# Substitutions in a minibinder against lamin-A-like isoform X1

The target was lamin-A-like isoform X1 from Mugil cephalus.

Target sequence: MSWRRTKLLLPSLSGLFTQVNELKEEKKRLEKELKKTKDEKEKAKRLKEEEKKRERAGKEVETLKRKLEIESERIKREQTQNSSSSDSQETSGDITEFIDPNCDYIGLINWSDQDKPLGGRQLKVQINNRKPITYTFDPSMKLKAEKEVTLYRPGCGQHHPDTGDLVWEELKSWMPGNRVQASLQ

Starting binder sequence: SAEAFMRRLRRFFERAARRGRSYAFVFQAATSFYRRVEGLLSVEEELAFLRLFFRQAERIRRLDEERRRRQ

Modelled complex:
């Protein structure tokens, strides 16, 4: 009889054990949800930090691009008489023509990663309103990838004779202030 | 790639320094190269490229200025 009443209290204890287990499962679910929320918050924080970093980089790029344009224009003004031909040069090829501001040479630069044939090609130059002159490259000539070649006036540029630099005998002297136009045909 | 472009730029500046190229020549040539590649660079890559550009251009400017004062 007495132990029977103790067993009748067990349904009440069984109800408590069921309630404790439900609370444990709810606790586990809330802990998983908290971890998921924390991970999402950390991910969102990293994305925001990367966005700020990219935004700062973009601002600095714009500042440096402005600085580049200002300096480029300043250099052109100092050399307006030599630099007028640079405005007319072709930019479609991988080879760029450049005129020495000290009036001693004309340079060709290959910015690509591929050798470019120069053989049979012609560099046409006009100084002011003079008759255009042309230099025809030797049939075997190449402008190697990422390299340059320099065509000197006669009697100039003797500091680097073994670099494959060329002398253009018909390249007449010009002065600062002359308009020089160069085109690789 | 951005690393290849920066390597080409660095090598160009090194050659220019050895050959005693003027600051005006170097700046104009390197600007031409930048304009060819700027559209191929991410923002971070373009920043790295322009930082390299100006660091090396300032070095060439100082070398060119010193050569002119010596003579």
């Amino acid at each position: 009889m007495s132990w029977r009443r103790t067993k009748l209290l067990l349904p009440s204890l069984s109800g408590l054990f069921t309630q404790v287990n439900e609370l444990k499962e709810e606790k586990k679910r809330l802990e998983k949800e908290l971890k998921k929320t924390k991970d999402e918050k950390e991910k969102a924080k990293r994305l925001k930090e990367e966005e700020k970093k990219r935004e700062r980089a973009g601002k600095e790029v714009e500042t440096l691009k402005r600085k580049l344009e200002i300096e480029s224009e300043r250099i052109k003004r100092e050399q307006t008489q030599n630099s007028s031909s640079s405005d007319s040069q072709e930019t479609s090829g991988d080879i760029t023509e450049f005129i020495d501001p000290n009036c001693d040479y004309i340079g060709l630069i290959n910015w690509s990663d591929q050798d470019k044939p120069l053989g049979g090609r012609q560099l046409k130059v006009q100084i002011n309103n003079r008759k255009p002159i042309t230099y025809t490259f030797d049939p075997s000539m190449k402008l190697k990838a990422e390299k340059e070649v320099t065509l000197y006036r006669p009697g100039c540029g003797q500091h680097h004779p073994d670099t494959g630099d060329l002398v253009w005998e018909e390249l007449k002297s010009w002065m600062p202030g002359n308009r020089v136009q160069a085109s690789l045909q | 790639s951005a690393e290849a472009f920066m390597r080409r730029l660095r090598r160009f500046f090194e050659r220019a320094a050895r050959r005693g190229r003027s600051y005006a020549f170097v700046f104009q040539a390197a600007t031409s190269f930048y304009r060819r590649v700027e559209g191929l660079l991410s923002v971070e890559e373009e920043l790295a490229f322009l930082r390299l550009f100006f660091r090396q251009a300032e070095r060439i400017r100082r070398l060119d200025e010193e050569r002119r004062r010596r003579q």

All structures and binding effects described here were computed, and however plausible, none was measured.

## Step 1: F33M

F33M, in the binder's second helix, was predicted to be tolerated, with no clear change from the starting design. Methionine packed against the target's loop residue W111, as phenylalanine had, suggesting that this contact did not require an aromatic ring. The starting design remained the current lead.

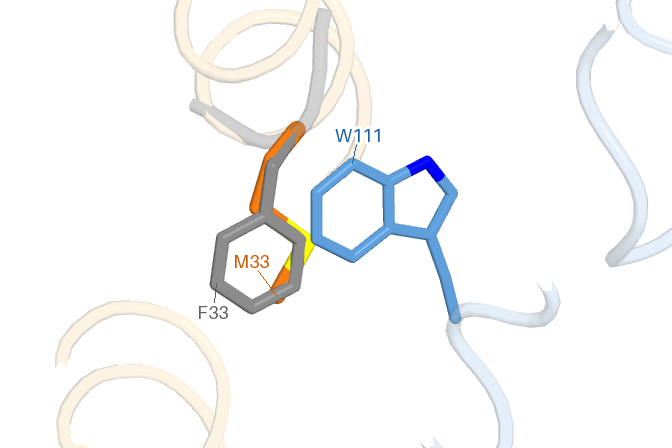
F33M beside target W111, with the old side chain in gray, the new one in orange and the target in blue. Here and below, any dashes link polar atoms that lie close in one sampled model; the discussion ignores those that don't recur across predictions.

## Step 2: F5D

In the first helix, F5D was predicted to be advantageous. Neither side chain made steady contact with the target, so the contacts did not explain the gain. Aspartate may have helped by replacing an exposed hydrophobic group or by stabilizing the helix near its N-terminus. This variant became the current lead.

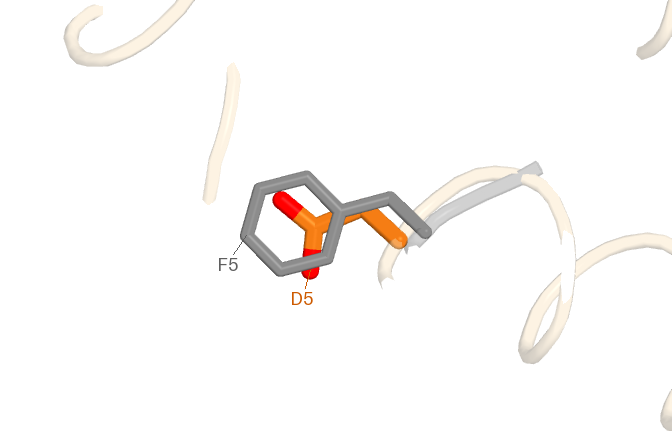
F5D, with no target residue close enough to be drawn.

## Step 3: A29I

A29I, in the second helix, was predicted to be advantageous and was carried forward. Alanine had packed only on target F98, whereas isoleucine also reached W111, probably filling space between these aromatic residues. Elsewhere, binder R15 gained packing on target E148, binder F25 packed on target P101, and binder R19 formed a hydrogen bond to target Y152.

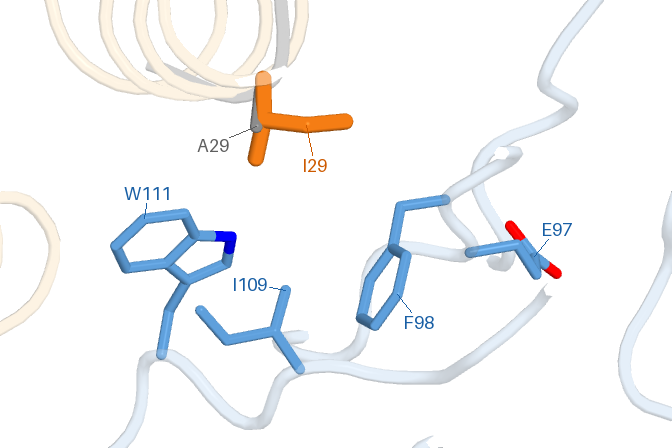
A29I with target F98, I109 and W111.

## Step 4: R21F

R21F, in the loop between the first two helices, was predicted to be severely damaging and was discarded. Arginine had packed on target Y105, formed a salt bridge with E148 and hydrogen-bonded to T150. Phenylalanine packed on target F98 and Y105 but could supply neither polar interaction, and the added packing apparently did not compensate.

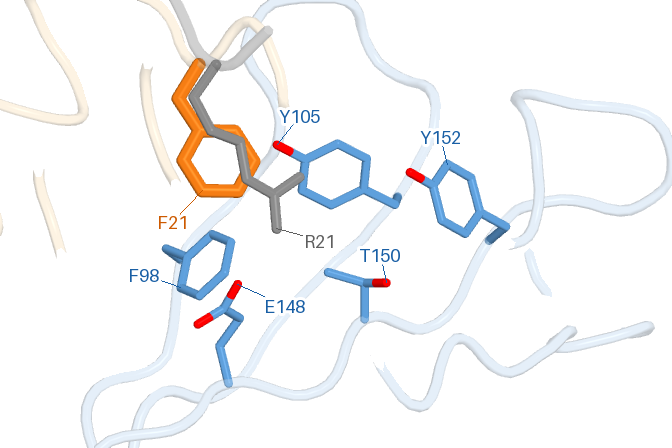
R21F with target F98, Y105, E148 and T150.

## Step 5: R21K

The more conservative R21K was also predicted to be severely damaging. Lysine only grazed target Y105, T150 and Y152, and the salt bridge with E148 disappeared, as did the hydrogen bond from binder R19 to target Y152. Positive charge alone therefore seemed insufficient. Both replacements pointed to a need for arginine's long reach and flat guanidinium group, which can pack against a ring while donating hydrogen bonds. R21 was retained.

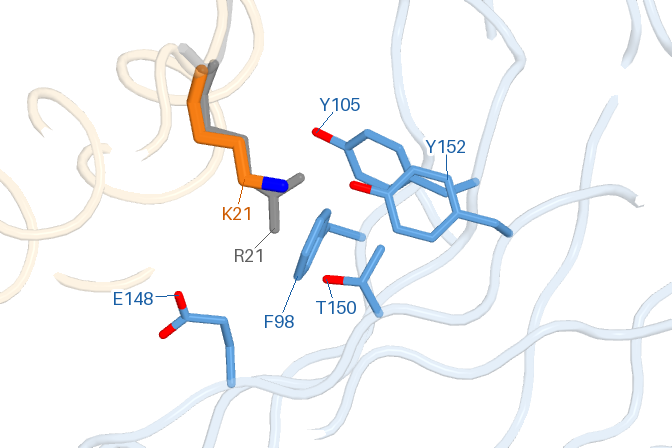
R21K with target Y105, E148, T150 and Y152.

## Step 6: F33Y

F33Y was predicted to be tolerated, leaving the current lead in place. Tyrosine preserved the packing on target W111, and its hydroxyl found no new partner on the target. As with methionine, a bulky, largely nonpolar side chain appeared sufficient.

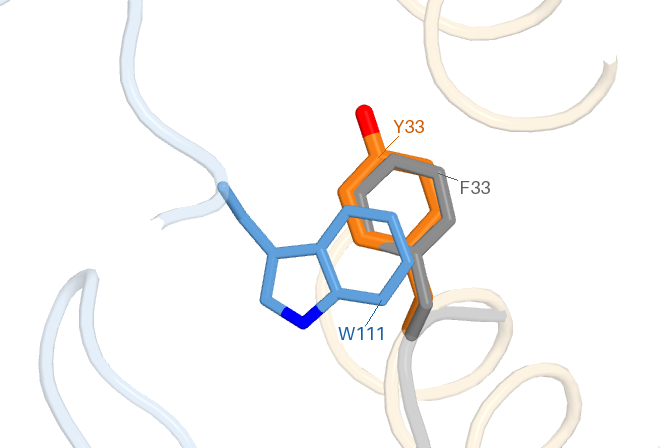
F33Y beside target W111.

## Step 7: R15W

Placing tryptophan in the first helix, R15W, was predicted to be tolerated but brought no gain. Arginine had hydrogen-bonded to the backbone of target E146 and met E148 through packing and a salt bridge. Tryptophan packed on target F98 and E148 and hydrogen-bonded to the latter, while binder R11, R19 and R21 lost salt bridges to target E146 or E148. The new contacts may have offset these losses. The substitution was not kept.

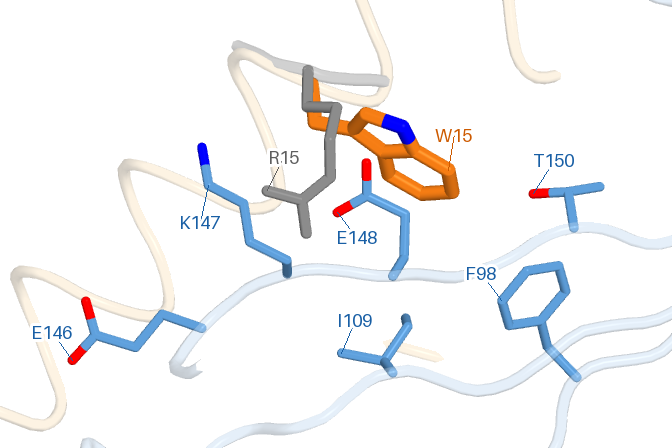
R15W with target F98, E146, K147 and E148.

## Step 8: F25V and Q28F

Together, the second-helix substitutions F25V and Q28F were predicted to be advantageous, and the pair entered the current lead. Binder F25 had packed on target F98, P101 and Y105, of which valine retained only F98. Binder Q28 had packed on I75 and hydrogen-bonded to Q79 in the target's helix, whereas phenylalanine lay against T96 and F98 on a target strand.

In effect, the binder's aromatic ring moved one helical turn along. Binder R8 also gained a hydrogen bond to the backbone of target S112, and binder R15 a salt bridge with target E146. This step alone could not apportion credit between the substitutions.

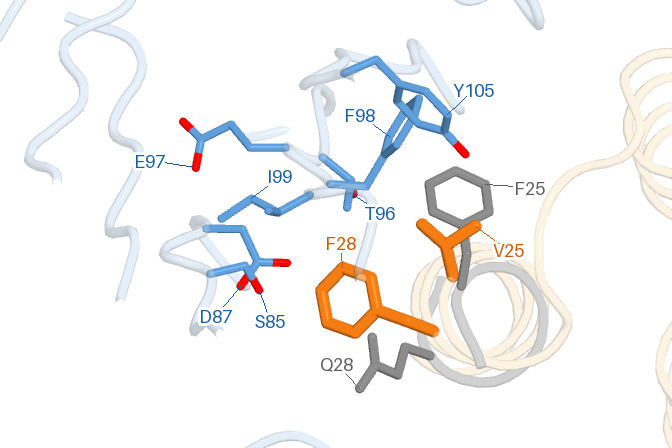
F25V and Q28F with target T96, F98 and Y105.

## Step 9: E44I

E44I, in the third helix, was predicted to be tolerated, with no appreciable effect. Glutamate had made only glancing contact with target R54, while isoleucine packed on target K53. This peripheral contact apparently added little, and the current lead was unchanged.

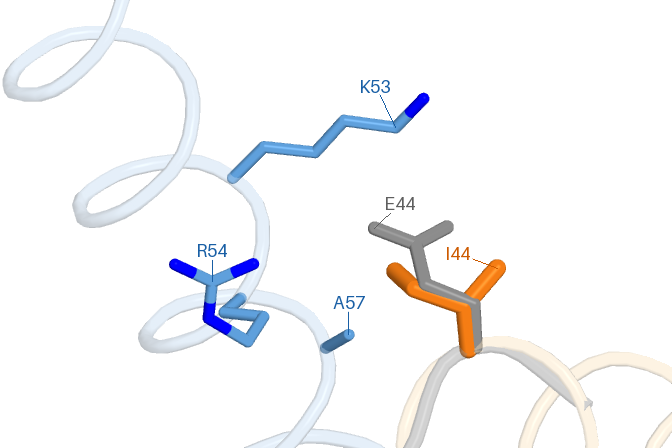
E44I with target K53, R54 and A57.

## Step 10: F53Y and F54N

The third-helix pair F53Y and F54N was predicted to be tolerated. Binder Y53 kept the packing on target L68. Binder F54 had covered target L64, K67 and L68, but the smaller, polar asparagine merely brushed L64. That this loss cost so little suggested the ring was dispensable, although compensation by Y53 could not be excluded. Neither substitution was adopted.

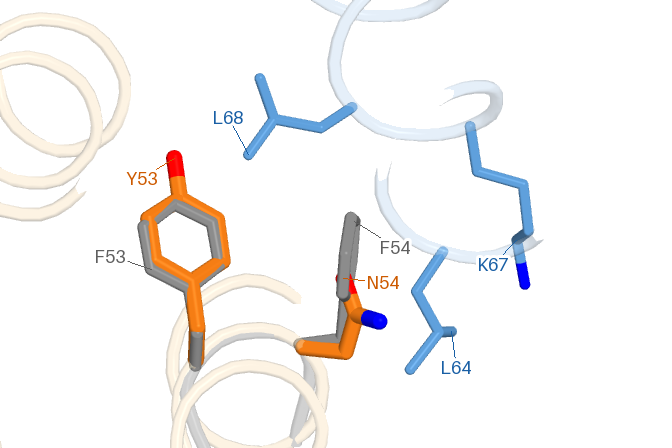
F53Y and F54N with target L64, K67 and L68.

## Step 11: V25F

Restoring phenylalanine with V25F was predicted to be severely damaging, so valine stayed. The ring added packing on target Y105 to that on F98, yet binder R8, R15 and R19 lost polar contacts with target S112, E146 and T150, respectively. This reversal isolated position 25 and showed that the smaller residue was favored when binder F28 was present. Rings at both positions may have crowded target F98 and shifted the binder. F25V was never tested without Q28F.

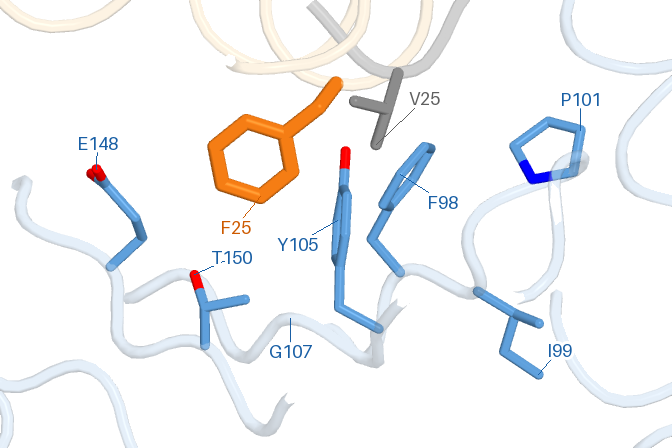
V25F with target F98, P101 and Y105.

## Step 12: L47M

For L47M, in the third helix, the prediction was a tolerated, essentially neutral change. Methionine kept leucine's packing on target A57 and E60 but not on V61. This part of the target's helix seemed to accept either nonpolar shape, and leucine was retained.

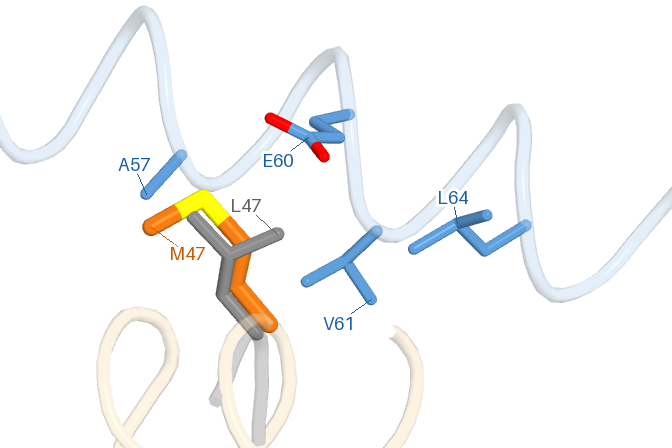
L47M with target A57, E60 and V61.

## Step 13: L50M

One turn further along, L50M was likewise predicted to be tolerated. Leucine had packed on target L64, and the longer methionine extended to K65 and L68. Binder E46 also formed a salt bridge with target K65. The broader contact yielded no clear predicted benefit and was not carried forward.

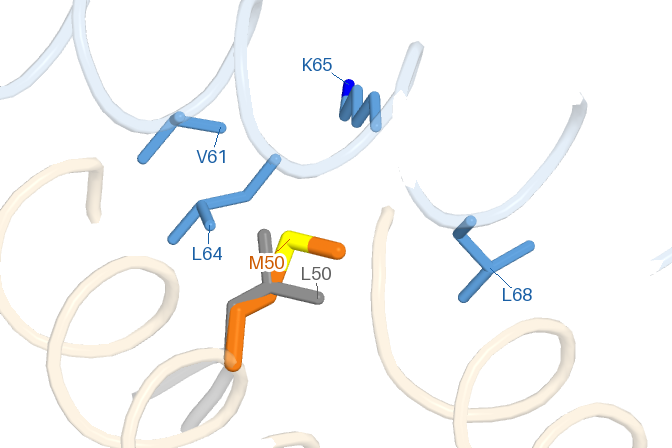
L50M with target L64, K65 and L68.

## Step 14: R11N and E46W

Combining R11N in the first helix with E46W in the third was predicted to be tolerated, and the current lead stood. Asparagine lost arginine's salt bridge with target E146, but binder R7 formed one instead, possibly making up for it. Tryptophan kept glutamate's packing on target V61 and added K65. The separate effects of the substitutions could not be resolved.

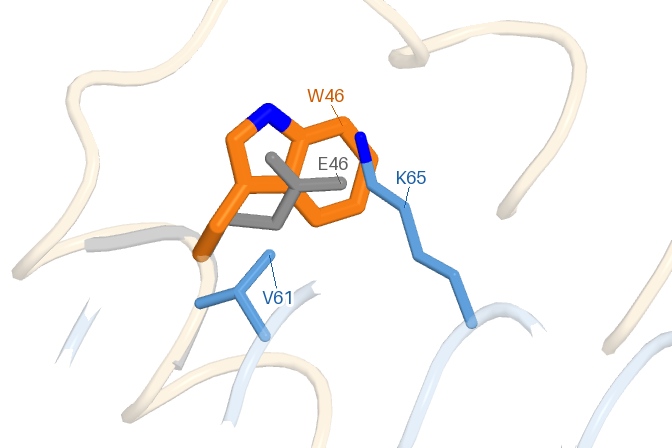
E46W with target V61 and K65.

## Step 15: F54V

F54V was predicted to be tolerated and was not adopted. Valine made only light contact with target L64 and L68, giving up the ring's packing on these residues and K67, and binder R8 lost its hydrogen bonds to the target backbone. Consistent with step 10, a large side chain at binder position 54 appeared unnecessary.

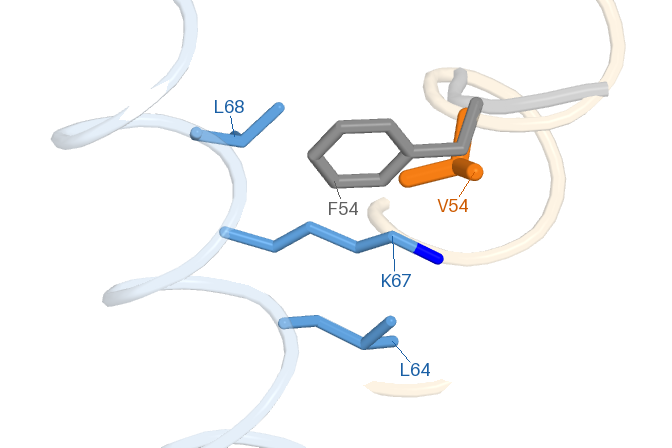
F54V with target L64, K67 and L68.

## Final design

The best design came from step 8 and carried F5D, F25V, Q28F and A29I. It was predicted to be far better than the starting design, and its interface was modelled with confidence.

Final binder sequence: SAEADMRRLRRFFERAARRGRSYAVVFFIATSFYRRVEGLLSVEEELAFLRLFFRQAERIRRLDEERRRRQ

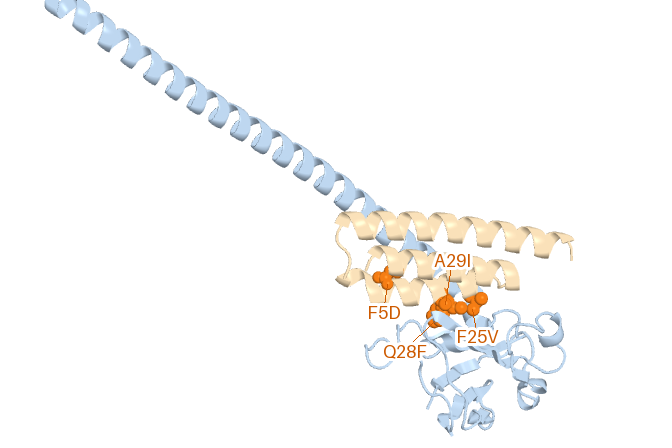
The whole final complex, with the target in pale blue, the binder in pale orange and side chains that differ from the start as orange spheres.

## What the predictions favored

The predictions favored well-fitted nonpolar side chains against target F98, I109 and W111: isoleucine at binder position 29, a small valine at 25 paired with phenylalanine at 28, and phenylalanine, tyrosine or methionine at 33. Beside this patch, they favored arginine at binder position 21, engaging target Y105, E148 and T150. Binder R8, R11, R15 and R19 complemented the acidic surface formed by target D113, E146, E148 and D165, although R11 and R15 appeared replaceable. Away from the interface, aspartate was preferred to phenylalanine at binder position 5.

The target's helix was more permissive. Binder Y23 and F27 packed around target E71 and I75 but were never varied, while leucine or methionine served at binder positions 47 and 50, and neither adding nor removing bulk along the third helix changed the prediction much. The changes to avoid were replacing binder R21, even with lysine, and placing phenylalanine at both 25 and 28.